Substitutions in a minibinder against glycosyl transferase family 1

The target was a glycosyl transferase family 1 protein from the Bacteroidota/Chlorobiota group.

Target sequence: MRILALYTDAFGGYGGIAAANRHFLRGLCAYPGVEELVALPLLQPEPITSSLPGCLDHRTEGIGGKSTYLRALTKVLLKDRDFDLVWCGHIHLTPIALVAKALLGAPLLLNIHGVDAWTPTHRRLVNWSVPHIDHVISVADVTKRRFIRWSGVSPQNVDVLPNTIDFSGLTPGPKSDELIDRYNLGDGPVLMTMGRLVGRDRRKGFDRVLEVMPELLNEYPGLTYLIAGKGPDRERLEQKATDLGVRDRVVFAGYVPESEKAEHFRLADAYVMPSEGEGFGLVILEALACGVPAIGSTSDGTSEALQHGRFGSVVDPADQDALMSAIRSTLDANTSVESAAVRSYYGKEAYRERQHALLDKILEPDST

Starting binder sequence: MKLTEKEKKRLVIIGIFYSALQNIYDSPDVSKEEVSDFLKDVPELAKGFSEEELDKFFKYIDEASDEELKELFSNL

The predicted pose of the binder on its target:
Amino acid sequence: MRILALYTDAFGGYGGIAAANRHFLRGLCAYPGVEELVALPLLQPEPITSSLPGCLDHRTEGIGGKSTYLRALTKVLLKDRDFDLVWCGHIHLTPIALVAKALLGAPLLLNIHGVDAWTPTHRRLVNWSVPHIDHVISVADVTKRRFIRWSGVSPQNVDVLPNTIDFSGLTPGPKSDELIDRYNLGDGPVLMTMGRLVGRDRRKGFDRVLEVMPELLNEYPGLTYLIAGKGPDRERLEQKATDLGVRDRVVFAGYVPESEKAEHFRLADAYVMPSEGEGFGLVILEALACGVPAIGSTSDGTSEALQHGRFGSVVDPADQDALMSAIRSTLDANTSVESAAVRSYYGKEAYRERQHALLDKILEPDST
Amino acid sequence: MKLTEKEKKRLVIIGIFYSALQNIYDSPDVSKEEVSDFLKDVPELAKGFSEEELDKFFKYIDEASDEELKELFSNL
């Protein structure tokens, strides 16, 4: 079986979609009967530092802009028609993936990642092309449910495949004395949210945590909110903390290198992300793997990452009382995090087994 | 102008690629030179269409309603 893969980025990419695409592509290469993946990334912002899967023909001739990408795709389609499947790793590529489907006579599989698919896109050609997709793999049930409402794709043609992460180095451990001193954290409880400080990522819920801090400080005078990340939105958050009278209890850690990520998670007594726009919430899995209790949202994929309360608390992000109650319960309880169960359920071995089971279903003539 | 079924399909493909060139994945705006260079690299796709005809078609794509694009795309 030969697969044509059209996607934004994966190897040499960064962020949640690139990570998801890397894991999916590795699993495709491991699927029985797959001989070759002809891969056309749109982007490769960073050098590739890991080995590529052996079946992956990583074609860089499509990198360098939209016109370069379409030239590379057209040359493949004019020269080679021997593909059994077209995989599309981003909804915005669906129109050109549909052209590939039509020319090849092969089924089209699309992966959807979160907000990219929750509502109709701003691109009318994308929206029009989506009903013609043969099968969709969604990162989460919430993404599946929202996508079905507008897309015209039948529910029986949409399956859920939860994301995985690299759990290497993400283990429980003691708080780092060096980081405690660096941030002057003291003896009080620590809340944490990690993410880019840009307008788009305000949906991670930094504002909502700040808004409940004045009342929480009455109960926990030593409470610190550690915001891990950088970006231009920092000045707005600093001003908001000042206006709320809590600025002296908010620490902006700045950019956290990957090598320090586990130690930063271990500073937290609760990872708190009352988000509205997380496709799955990979950062929730990272916190849990480090033994840190997590609070996620009823409104996005973080509820599913927490298995609807099995691995942590889930709150309506608009409900301040529910958020405060979840924070109190987390800080007052000595409940251990099921880090081993999280690794077992979301690890790359379990992910691959789920992926291959879905592919068995999708690619079998009698599969439903 | 009257088009063959093969010419209609080629024109639809050109329209899809033109729209993708302008709107794919939050990329910067595509210049007219980039569209022209793309069509030069795939001359079999543009064969039989003048630059004037293609410019009119691209203007149609830019101004089309969702229903008009849906009908056009159904010819693929």

All structures and binding outcomes described here were predicted by computation, and none was measured.

Trial 1 introduced Y25->M + V30->A into the binder, and the predicted verdict was roughly equivalent binding. The loop residue Y25 had rested against target T8, L42, L43 and H90, while V30, also in a loop, had grazed target K66. Neither replacement held a steady contact. The pose shifted, with binder L21 leaving target K66 and binder F38 reaching target T74, so gains elsewhere may have offset the losses. The starting design remained the current lead.

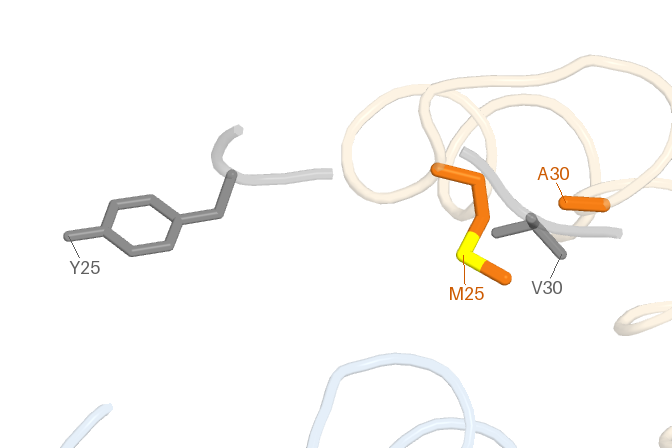
Y25->M + V30->A with the old binder laid onto the new pose, old side chains in gray and new ones in orange; target residues, blue in close-ups, are too distant to be drawn. Only one of the repeated predictions is pictured each time, with dashes for its possible hydrogen bonds; the text counts only contacts that most of the models share.

In trial 2, D66->E + L69->K in helix 4 produced looser predicted binding than the current lead. Binder D66 had lightly touched target R124 and W128, and binder L69 had packed against target R124. The variant could not be placed reliably and was dropped. A lysine beside that arginine may have caused charge repulsion, although the two substitutions were not separated.

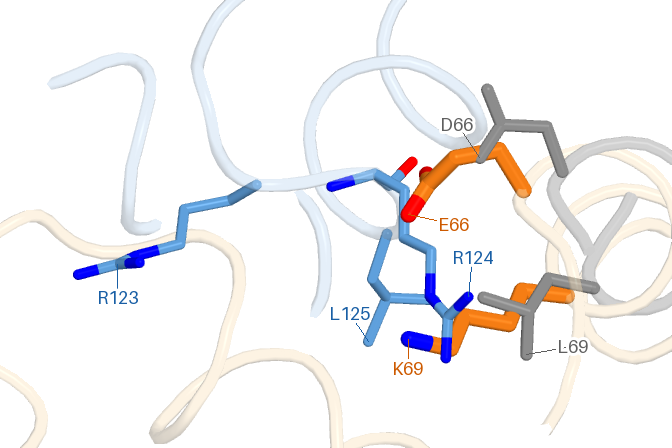
D66->E + L69->K laid onto the earlier pose, with target R123, R124 and L125.

Trial 3, E44->R, was predicted to give a probably worse binder and was set aside. The loop glutamate had made only glancing contact with target L78, and the variant had no dependable pose. The substitution reversed a charge, but so marginal a contact did not explain the loss.

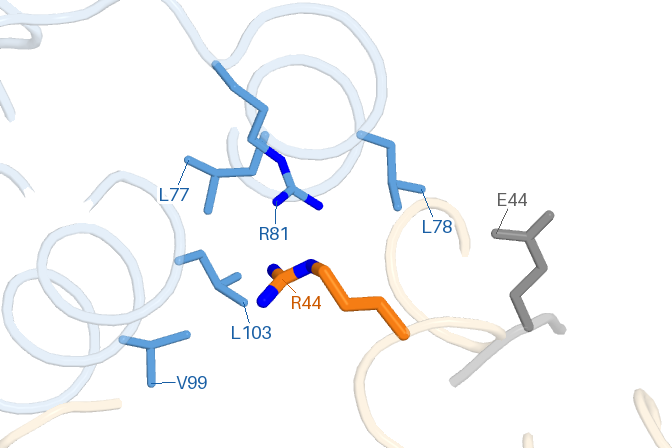
E44->R laid onto the earlier pose, with target L77, L78, R81, V99 and L103.

With A64->Q + K70->R included in trial 4, the binder was expected to underperform the current lead. Binder A64, in a loop, had formed a backbone hydrogen bond with target R124, and binder K70 in helix 4 had lain against target W128. No reliable complex emerged. Both replacements were larger and might have crowded this patch, and neither was kept.

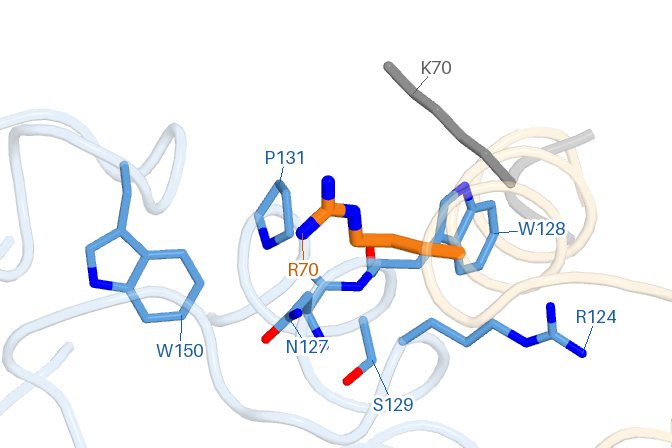
K70->R laid onto the earlier pose, with target residues including R124, N127, W128 and S129.

Trial 5 tested L21->K + Y25->V, and the computed verdict was impaired binding. Binder L21 in helix 1 had contacted target K66, S67 and L70, with a backbone hydrogen bond to the first. The variant found no convincing pose and was discarded. Lysine plausibly suited neither the nonpolar target L70 nor the positive target K66, while valine lacked the reach of binder Y25 toward target L42 and L43. Either could have contributed.

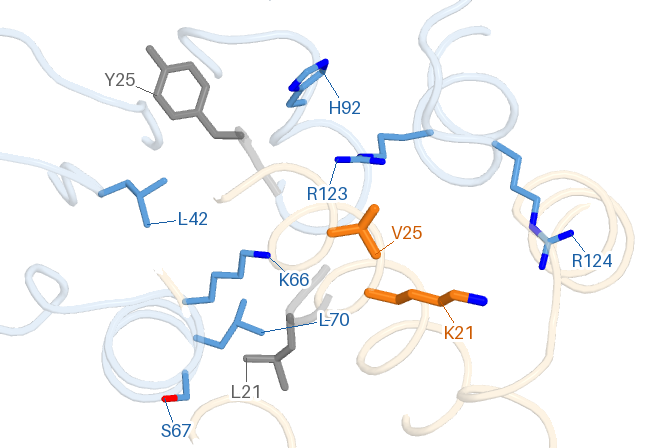
L21->K + Y25->V laid onto the earlier pose, with target residues including L42, K66, S67 and L70.

In trial 6, E34->D + K70->E weakened predicted binding relative to the current lead. Binder E34, in a loop, had brushed target S67 and R71, and binder K70 had leaned on target W128. The variant's placement was uncertain, and it was not retained. Glutamate may have been a poorer partner than lysine for the electron-rich tryptophan ring, though its effect was not isolated.

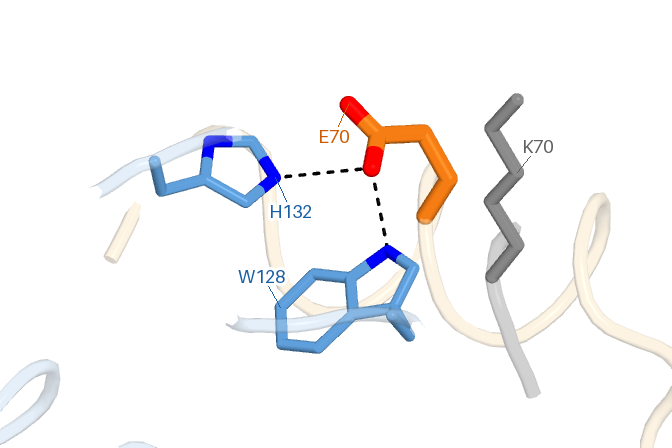
K70->E with target W128 and H132.

Trial 7, V30->I + K70->R, was modelled as a probably neutral change, leaving the starting design as the current lead. Binder position 30 traded a faint contact with target K66 for one with target S67. Binder R70 still packed against target W128, consistent with a long, positive side chain suiting that ring. This tolerance suggested, without proving, that A64->Q had been the costly substitution in trial 4.

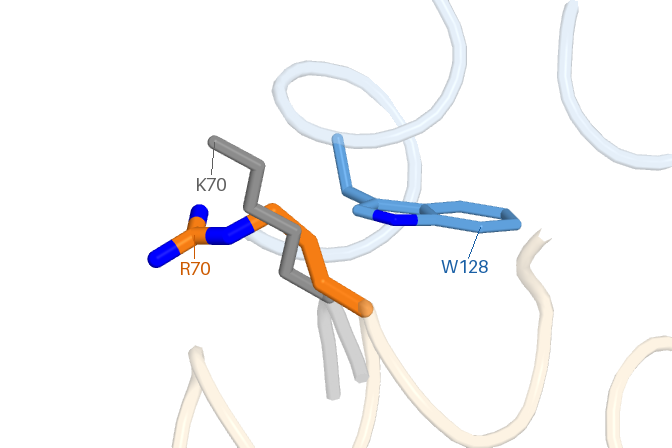
K70->R with target W128.

Carrying S19->D + V42->F in trial 8, the binder was predicted to outbind the current lead, and it took over that role. In helix 1, D19 preserved the serine's contact with target L125 and added a negative charge near an arginine-bearing stretch of the target. The loop residue V42 had reached only target T74, whereas F42 spread across target R71, T74, K75 and L78. The broad ring probably covered this helix better, as arginine and lysine offer nonpolar stems for packing. Binder I16 and A20 also gained contacts with target I96 and L70, respectively. Neither substitution could be credited alone.

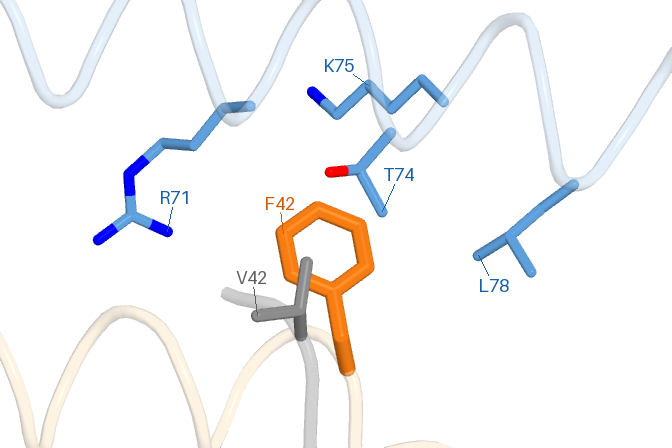
V42->F with target R71, T74, K75 and L78.

Trial 9 tested I24->L, and the predicted verdict was an improved binder, which became the current lead. At this loop position, isoleucine had contacted target L42 and K66, while leucine met target K66, L93 and I96. Binder L21 lost its packing against target K66. Because leucine and isoleucine are the same size, the gain probably came from shape, with the later branch point fitting the nonpolar patch better.

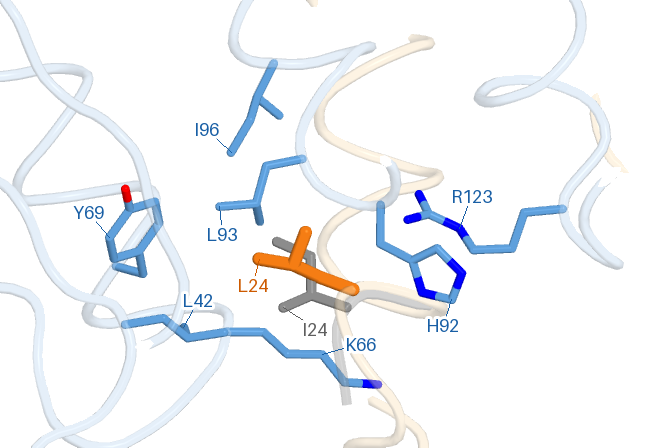
I24->L with target residues including L42, K66, L93 and I96.

In trial 10, E34->K produced tighter predicted binding than the current lead and was carried forward. The glutamate had only skimmed target R71, and the lysine made no steady contact. Elsewhere, binder L24 gained target L42 and Y69, and binder D41 formed a hydrogen bond with target S67. Binder F17, P28 and F38 lost contacts with target I96, K66 and L70, respectively. The benefit appeared indirect, as the lysine's own contacts did not account for it.

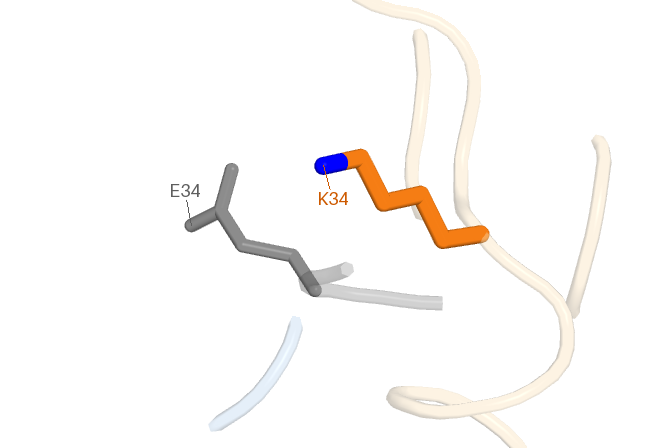
E34->K with the old binder laid onto the new pose and no target residue near enough to be drawn.

Trial 11, D19->S + F42->V, was predicted to give a far worse binder, so the current lead stood. In that lead, binder D19 formed a salt bridge with target R123 and contacted target L125, while binder F42 lay against target L70 and R71. Restoring the original residues left no trustworthy pose. The result agreed with trial 8 and suggested that the charge pairing, the aromatic packing or both were central to this interface.

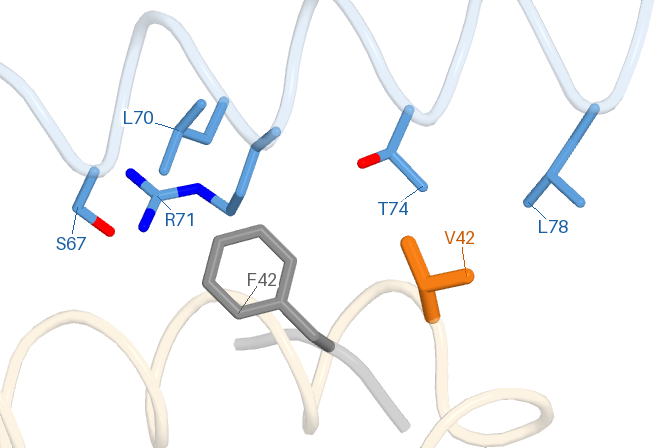
F42->V laid onto the earlier pose, with target S67, L70, R71, T74 and L78.

With I61->L + L69->G in trial 12, the binder was expected to bind more tightly than the current lead, which it replaced. In helix 3, a marginal contact between binder I61 and target R124 became a backbone hydrogen bond from L61. In helix 4, glycine gave up the leucine's packing on target R124 and only grazed target W128. Binder E33 gained a hydrogen bond to target S67 and a salt bridge with target R71, while binder D41 lost its bond to target S67. Removing a side chain may have let the backbone settle around target R124, room that the lysine of trial 2 would not have given, but neither substitution was tested alone.

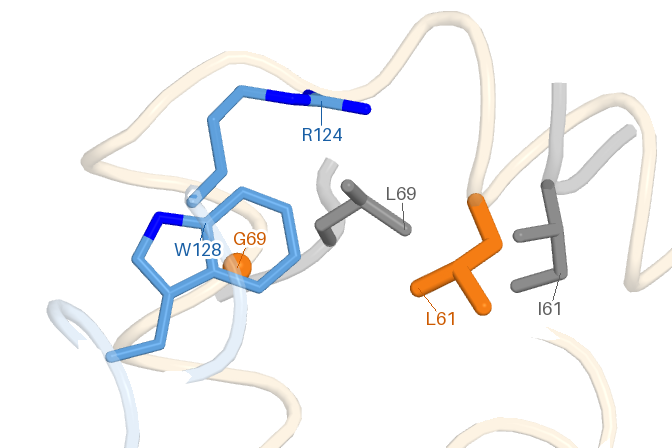
I61->L + L69->G with target R124 and W128.

Trial 13 tested S27->D, and the computed verdict was about equivalent binding, so it was not adopted. The loop serine had scarcely reached target K66, and the aspartate held no steady contact. The added negative charge apparently found no lasting partner, despite the nearby lysine.

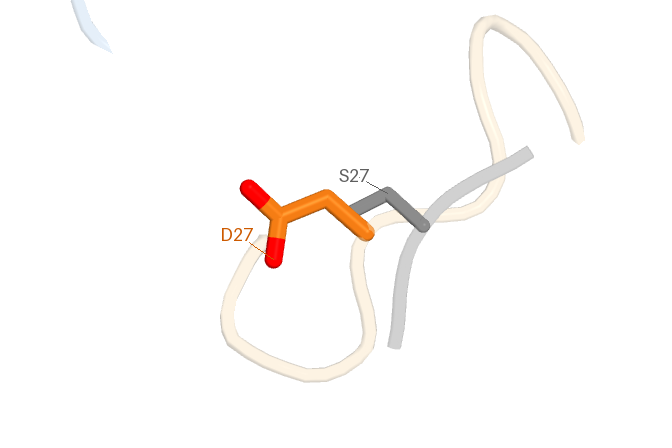
S27->D, with no target residue near enough to be drawn.

In trial 14, Q22->E produced far looser predicted binding than the current lead and was rejected. Binder Q22 in helix 1 had formed a backbone hydrogen bond with target K66, whereas E22 only brushed target K66 and R123. The pose shifted, so that binder K9 and I13 lost target A102 and V99, while binder K70 and F73 reached target H132. Since glutamate and glutamine are nearly the same shape, the new charge or altered hydrogen bonding probably drove the displacement.

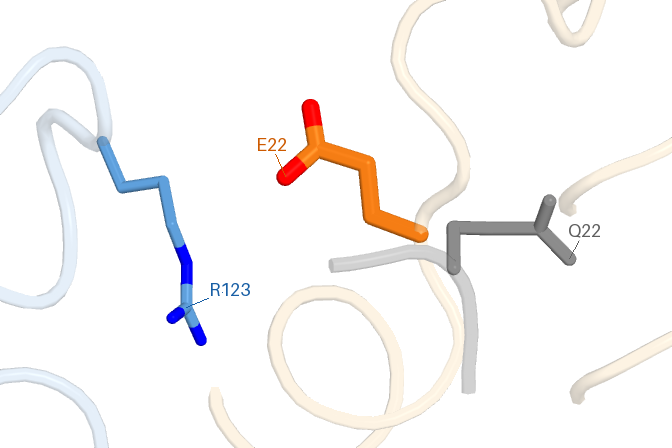
Q22->E with target R123.

Trial 15, I16->T + S27->D, was predicted to be probably neutral and left the current lead unchanged. In helix 1, threonine retained the isoleucine's contacts with target P95, I96 and V99, perhaps because both side chains branch close to the backbone. Binder D27, like the serine before it, made only slight contact with target K66.

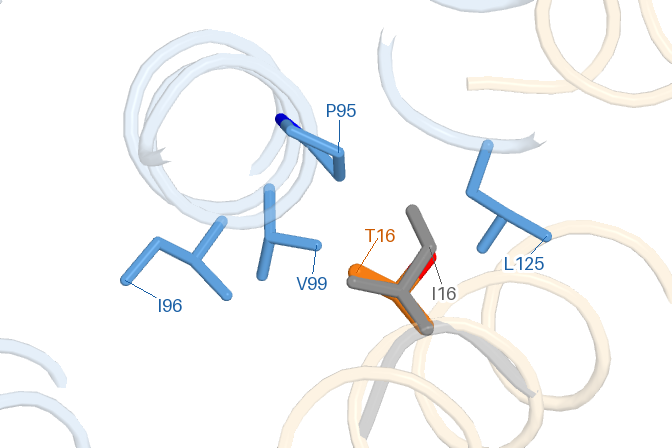
I16->T with target P95, I96, V99 and L125.

The best design was that of trial 12, which was predicted to bind far better than the start and had a confidently modelled interface. It carried S19->D + I24->L + E34->K + V42->F + I61->L + L69->G.

Final binder sequence: MKLTEKEKKRLVIIGIFYDALQNLYDSPDVSKEKVSDFLKDFPELAKGFSEEELDKFFKYLDEASDEEGKELFSNL

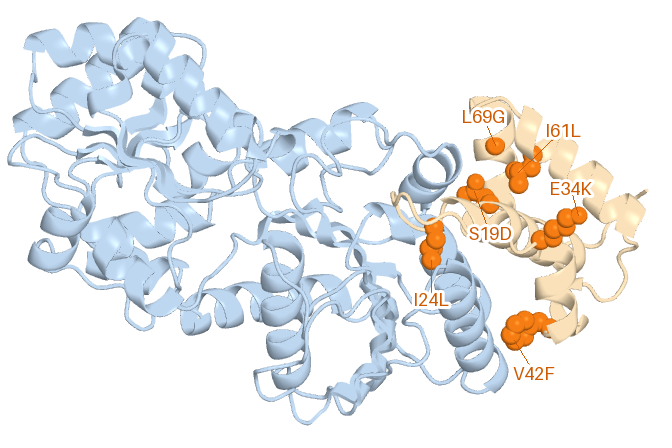
The final complex, with the target in pale blue, the binder in pale orange and side chains that differ from the start as orange spheres.

Overall, the predictions favored a nonpolar binder face edged with specifically placed charges. Binder I13, I16, F17, A20 and L21 covered target L70, P95, I96, V99 and L103, with threonine tolerated at binder position 16. Leucine was preferred to isoleucine at binder position 24, beside target L93 and I96. The best-supported pair was an aspartate at binder position 19, facing target R123, together with a phenylalanine at 42, against the target helix from R71 to L78. Acidic binder E33 and D41 paired with target R71, binder positions 61, 62 and 64 made backbone hydrogen bonds with target R124, and aromatic binder F73 covered target L125 and W128. Binder K34 and the combination of L61 and G69 were also favored, for less clear reasons.

The predictions most strongly disfavored glutamate at binder position 22 and the joint return to serine and valine at 19 and 42. They also disfavored binder R44 and the pairs K21 with V25, E66 with K69, Q64 with R70, and D34 with E70. Although this site was rich in arginine and lysine, adding negative charge to the binder was not a general route to tighter predicted binding.